Scientist: This site on AdhR, an HTH-type transcriptional regulator from the Terrabacteria group, mixes arginines and acidic residues with exposed tyrosines and isoleucines. How does a small binder satisfy the charges while covering the greasy parts?

The target is: MTIKEVSERFDLSADTLRYYERIGLIPRVPRNKSGVRDYDEESCQWVQLIKCMRKAGVQIEALIEYVALYRQGDDTVDARRDILAEQRNRLIERMEDMQAALERLNGKIERYDQGLMRSSSGQ

The starting binder is: GIDLDALSDDELEALFDEIHAPYEAYAKANPPEDAEPEPDDIEDLPLVTQRYWRQMDAILAVLEANRQ

Modelled complex:
Amino acid sequence: MTIKEVSERFDLSADTLRYYERIGLIPRVPRNKSGVRDYDEESCQWVQLIKCMRKAGVQIEALIEYVALYRQGDDTVDARRDILAEQRNRLIERMEDMQAALERLNGKIERYDQGLMRSSSGQ
Amino acid sequence: GIDLDALSDDELEALFDEIHAPYEAYAKANPPEDAEPEPDDIEDLPLVTQRYWRQMDAILAVLEANRQ
């Protein structure tokens, strides 16, 4: 797949795809005979994974390290797992904080609804 | 401008996303032409893109240094 096709499929700009490759957020993409990027199935799977992880708020430095370790082979399996586990724990903490904020917001909205209903009834 | 060394890792990560998001919107609105040669380095990119990449590179450099 060309970078334009990948850009459209995954809803990422071509500049973002080049930048991700440059900084090691995705592994180097194969080039065809003309020197143009030719995304294979593995490259597309990496684009999808990184897009999902970044959208979930996984730290960019953690993902860069993960990709670098993955490319080193089987000796890094435990280190890779540890990076993912740390990011999982951070995500759980953010989800708990978001849940608490949501409950506070819902409580405030409920008080306004009760006040709006009384104001409508009394006035 | 901003003193990146004064920011925590969480603030640096947030700043990366705050800079990247509006650039991504711009880049989607201004896609490159088909069949153009792939740029080999940052100096081949438009000046606005070069400035944006340099800002993000600076943030990543501090994050990397902090993880050492």

Colleague: It starts with two helices and a connecting loop against that surface. Every structure here is a computed model, and every binding outcome is a prediction drawn from it, with nothing measured.

Scientist: What does E13D/R67H do to the binder?

Colleague: It ranks about the same, so the start remains the running best. In the first helix, the shorter D13 keeps the salt bridge to target R54 and a hydrogen bond to the target's I60 backbone, but loses the other contacts of E13. In the second, H67 still touches target E61 but gives up the salt bridge to target E65, which seems dispensable.

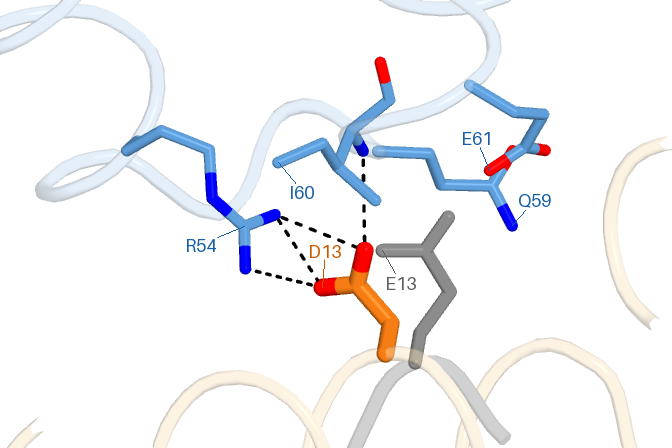
E13D is shown near target R54, Q59, I60 and E61, with the old side chain gray, the new one orange and target residues blue. Dashes in these pictures mark polar contacts in a single prediction; the discussion ignores those that don't recur across predictions.

Scientist: What about A27S/A35P/M56L?

Colleague: The modelled interaction gets stronger, and this becomes the running best. S27 settles against target D15, which alanine only grazed. In the loop, P35 gains packing on target I3 and a backbone hydrogen bond to target R18, while L56 covers target Y19 as methionine did. Proline may steady the loop, though the three edits share the credit.

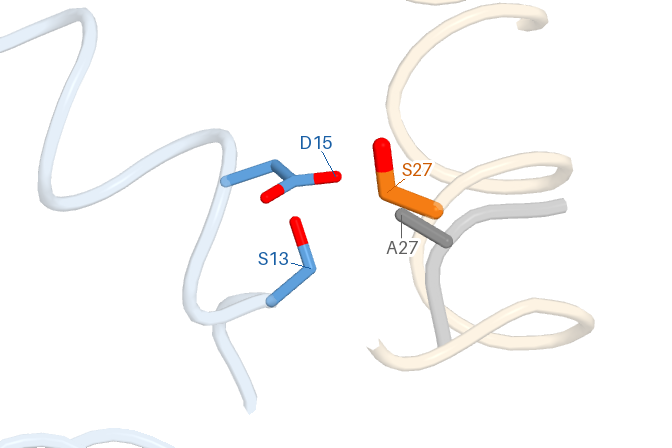
A27S is shown with target S13 and D15.

Scientist: On that background, F16L/E24D/L60E?

Colleague: It ranks far worse, with no reliable docking arrangement. Binder F16 covered target Y19 and I60, E24 hydrogen-bonded to target S13 and T16, and L60 lay against target I23, I60 and I64. A charge among those isoleucines is probably costly, and the smaller residues at 16 and 24 may fall short of their partners.

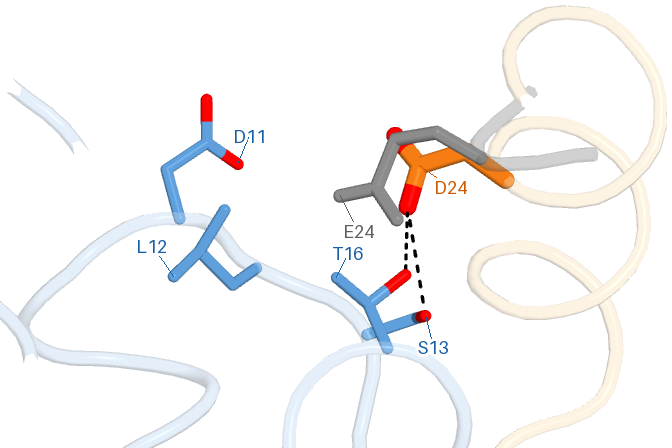
E24D is shown with target D11, L12, S13 and T16.

Scientist: How does D10E/H20F/P32D/E38D fare?

Colleague: Far worse than the running best, and the model cannot place it confidently. Binder D10 paired with target R90, E38 with target R18 and R37, and H20 rested on target T16 and Y20; P32 made little contact. Changing the reach of two acids could disturb their salt bridges, but no single edit can be blamed.

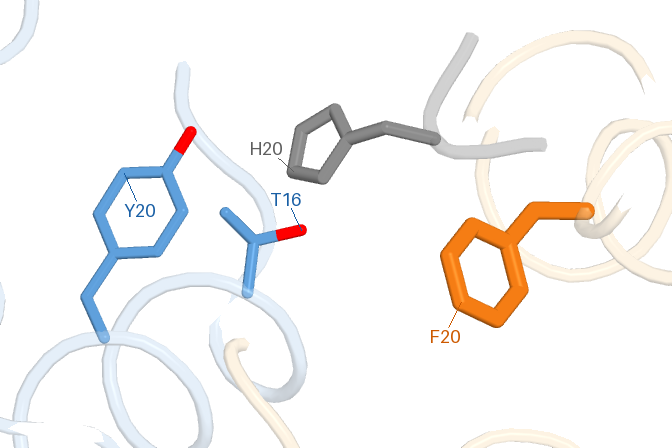
H20F is shown with target T16 and Y20, the variant laid onto the earlier design's pose.

Scientist: And Y23Q/K28H/L60F?

Colleague: The modelled interaction gets much weaker. Q23 adds a hydrogen bond to target D15, but H28 loses the lysine's salt bridge and backbone hydrogen bond with target D11. Histidine is shorter and mostly neutral, a poor substitute there. F60 still reaches target I60 and I64 but leaves target I23, and binder E24 also loses hydrogen bonds.

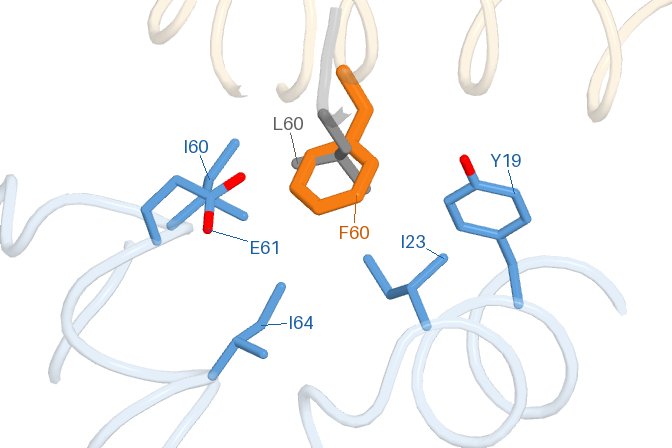
L60F is shown with target Y19, I23, I60, E61 and I64.

Scientist: What happens with E24Q/E36S/L56I?

Colleague: This variant ranks far worse. Q24 keeps only the hydrogen bond to target T16, letting go of target S13. S36 loses the salt bridge and backbone hydrogen bond to target R37, while I56 still meets target Y19. Removing two carboxylates, both good hydrogen-bond acceptors, is a plausible cause.

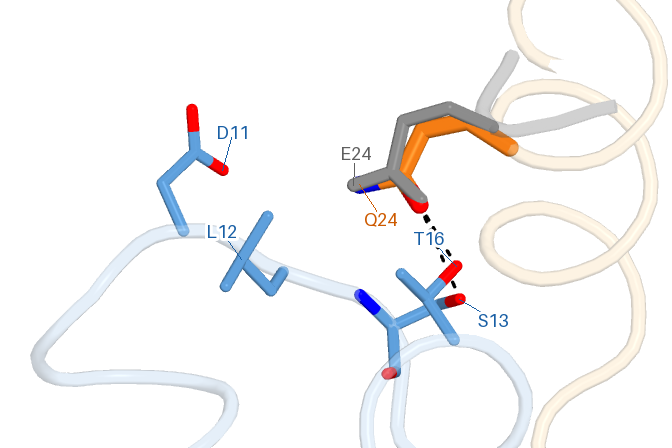
E24Q is shown with target D11, L12, S13 and T16.

Scientist: Suppose the edits are D17W/S27K?

Colleague: The predicted interaction weakens sharply. W17 lies against target R54 and I60, but cannot replace the aspartate's salt bridge to that arginine. K27 gains a salt bridge to target D15, while its neighbour K28 loses packing and a hydrogen bond at target D11. The new contacts apparently fail to repay those losses.

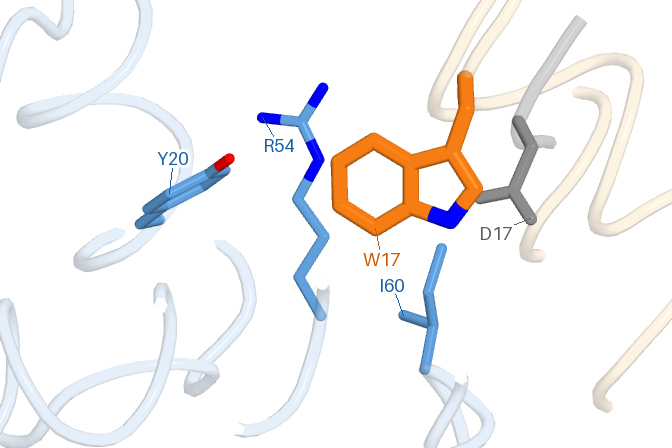
D17W is shown with target Y20, R54 and I60.

Scientist: Where does E13L/Y23E/E24Y land?

Colleague: It ranks far worse and has no dependable pose. Leucine cannot make the side-chain hydrogen bonds that E13 offered the target backbone at I60 and E61. E23 would put an acid beside target D15, and Y24 replaces the carboxylate serving target S13 and T16 with a bulky ring. Any of these could contribute.

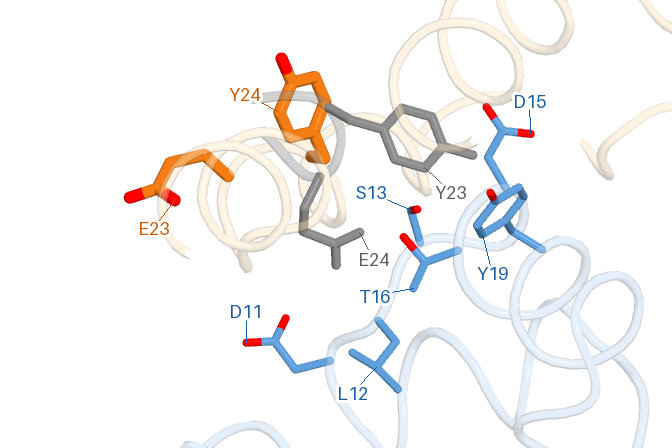
E24Y and Y23E are shown with target D11, L12, S13, D15, T16 and Y19.

Scientist: What do the predictions say for Y23W/L56Q/D57L?

Colleague: A much weaker interaction. W23 still contacts target D15, and Q56 target Y19. The clearest change is at binder position 57, where aspartate hydrogen-bonded to target Y19 and paired with target R22, and leucine hardly engages anything. That loss is the likeliest explanation, though a polar Q56 may also suit the tyrosine ring less well.

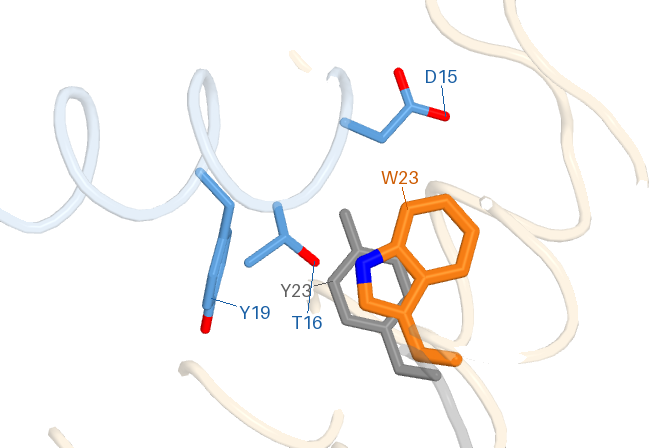
Y23W is shown with target D15, T16 and Y19.

Scientist: And the pair A25R/E36D?

Colleague: It ranks better, and both edits carry forward in the new running best. Position 25 has no steady target contact before or after. D36 keeps the glutamate's salt bridge and backbone hydrogen bond to target R37. Around it, the loop's contacts rearrange: binder E38 loses its salt bridges, while D40 and P37 engage target R18. That may be a better fit, but the contacts don't settle it.

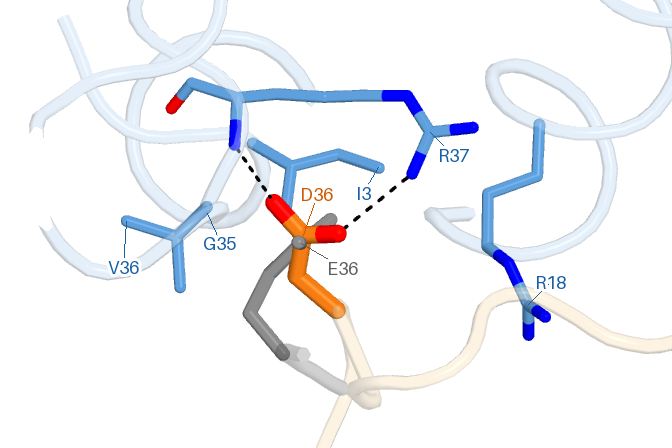
E36D is shown with target I3, R18, V36 and R37.

Scientist: From there, what does S27G/L56K give?

Colleague: A far worse ranking, with no trustworthy placement. Binder S27 only brushed target S13 and D15, but glycine tends to loosen a helix. K56 puts a positive charge where leucine covered target Y19, near the target's R18. Either could be responsible.

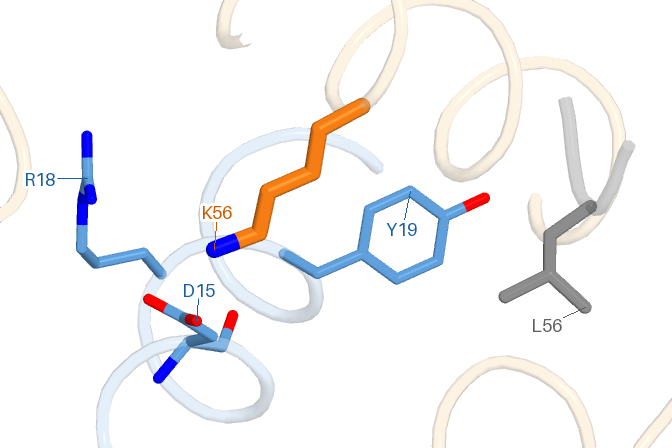
L56K is shown with target D15, R18 and Y19, the variant laid onto the earlier design's pose.

Scientist: How about Y23N/S27G/D40E/L45V?

Colleague: This ranks far worse, and no convincing complex emerges. Binder Y23 hydrogen-bonded to the target backbone at D15 and T16, which asparagine may be too short to reach. D40 paired with target R18, R31 and R37, an arrangement that could depend on side-chain length. S27 and L45 made little contact, although their replacements might alter the binder's shape.

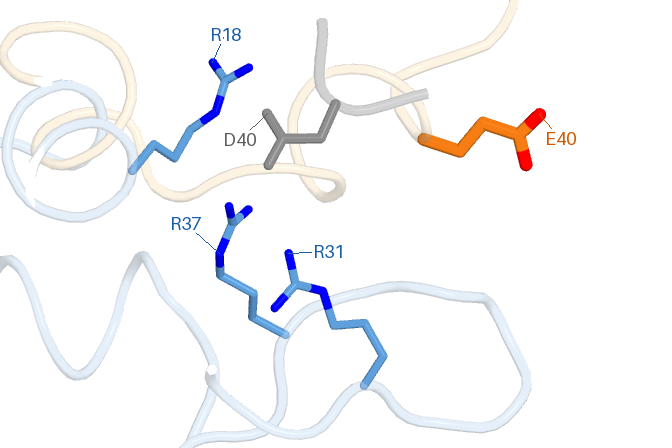
D40E is shown with target R18, R31 and R37, the variant laid onto the earlier design's pose.

Scientist: What comes of S27N/L45M/L60V/R67Y?

Colleague: It ranks far below the running best, with its pose left uncertain. Valine may be too short to span target I23, I60 and I64 as L60 did. Tyrosine cannot keep the salt bridge from binder R67 to target E61, though losing a salt bridge there was tolerated with histidine. The other two positions were marginal contacts.

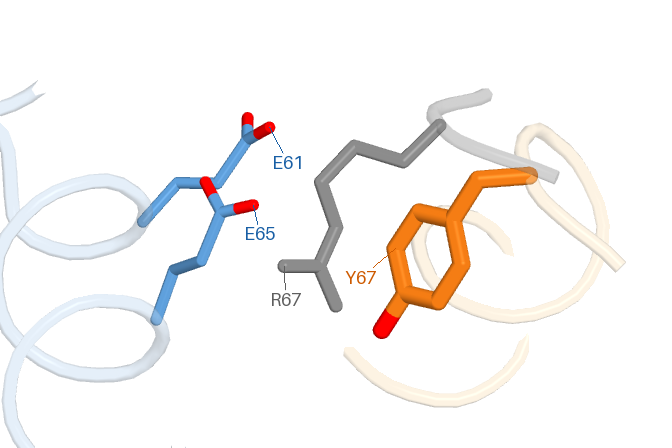
R67Y is shown with target E61 and E65, the variant laid onto the earlier design's pose.

Scientist: And S27A/P37S/L63S?

Colleague: The modelled interaction gets weaker. S37 loses the proline's packing on target R18, A27 remains peripheral, and S63 touches target E61, which leucine only skimmed. Gains and losses elsewhere are mixed, so the contacts don't clearly explain the decline.

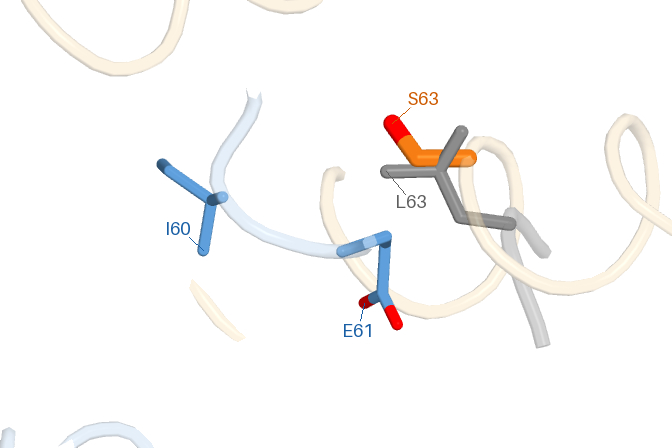
L63S is shown with target I60 and E61.

Scientist: What is the effect of E13Y/D17Q/P35F?

Colleague: It ranks far worse, and the binder shifts on the target. Y13 lies on target E61 and I64 without the glutamate's backbone hydrogen bonds. Q17 loses the salt bridge to target R54, as tryptophan did, while F35 contacts target I3 and K4. Losing both polar anchors may be what lets the helix move.

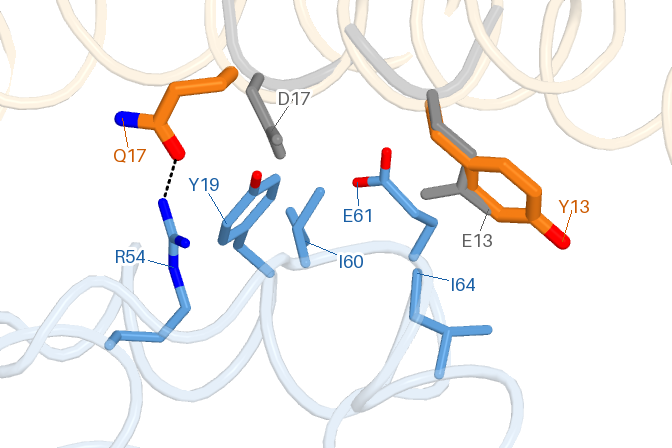
E13Y and D17Q are shown with target Y19, R54, I60, E61 and I64, the old binder laid onto the new pose.

Scientist: What about E13I/F16W?

Colleague: The predicted interaction is weaker. W16 reaches target Y19 as well as I60, but I13 only rests on target Q59 and makes no hydrogen bonds. As with leucine and tyrosine, this suggests that binder position 13 needs a polar group placed to meet the target backbone.

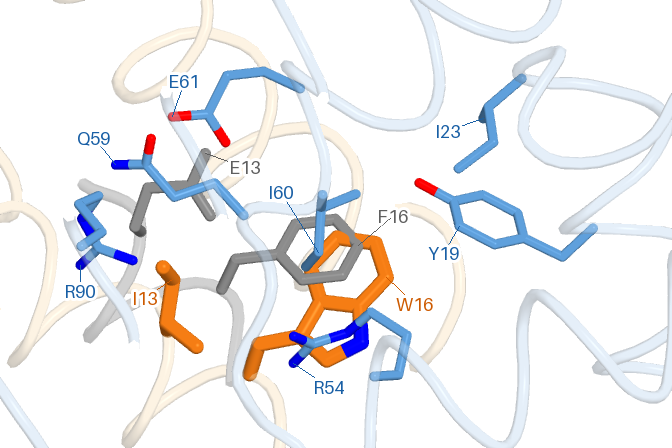
E13I and F16W are shown with target Y19, R54, Q59, I60 and E61.

Scientist: And E13N/H20F/P37R/A65R?

Colleague: The modelled interaction gets stronger, making this the running best. N13 hydrogen-bonds to both the backbone and side chain of target E61, and its neutral amide removes a close pairing of like charges. F20 trades a hydrogen bond to target Y20 for packing across target T16 and Y20, so H20F's earlier poor showing probably reflected its companion edits or background. Binder R37 makes only glancing contact and R65 nothing steady. Positions 13 and 20 are plausible contributors, but neither is isolated.

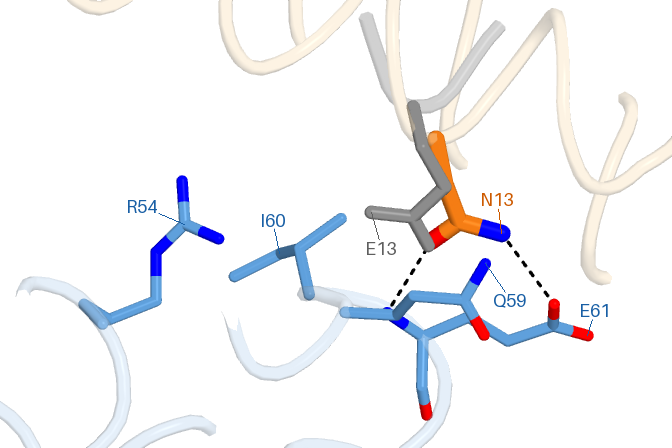
E13N is shown with target R54, Q59, I60 and E61.

Scientist: Which design is best overall?

Colleague: That one, which ranks far better than the start and has a confidently predicted interface. It carries E13N/H20F/A25R/A27S/A35P/E36D/P37R/M56L/A65R.

Its sequence is: GIDLDALSDDELNALFDEIFAPYERYSKANPPEDPDREPDDIEDLPLVTQRYWRQLDAILAVLERNRQ

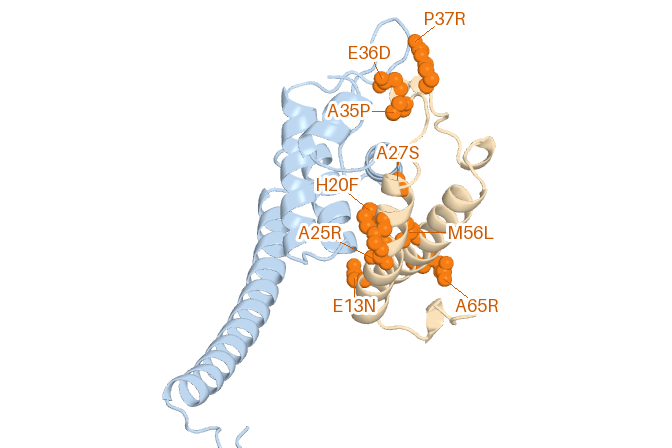
The whole final complex is shown with the target pale blue, the binder pale orange and side chains that differ from the start as orange spheres.

Scientist: So what does this target want from a binder?

Colleague: The predictions favor a nonpolar centre held by well-placed polar groups. Binder F16, F20, W53, L56 and L60 cover target Y19, Y20 and the nearby isoleucines. Around them, binder acids meet target arginines: D10 with R90, D17 with R54, D57 with R22, and D40 with R31 and R37.

On the binder's first helix, the models favor a hydrogen-bonding residue such as asparagine at 13, tyrosine at 23, glutamate at 24 for target S13 and T16, and lysine at 28 for target D11. In the loop, P35 and D36 fit near the target's N-terminus.

They disfavor hydrophobic residues at binder position 13, loss of the acids at 17, 24 or 57, glycine at 27, and charges at 56 or 60. Since edits always came in groups, each preference is an inference.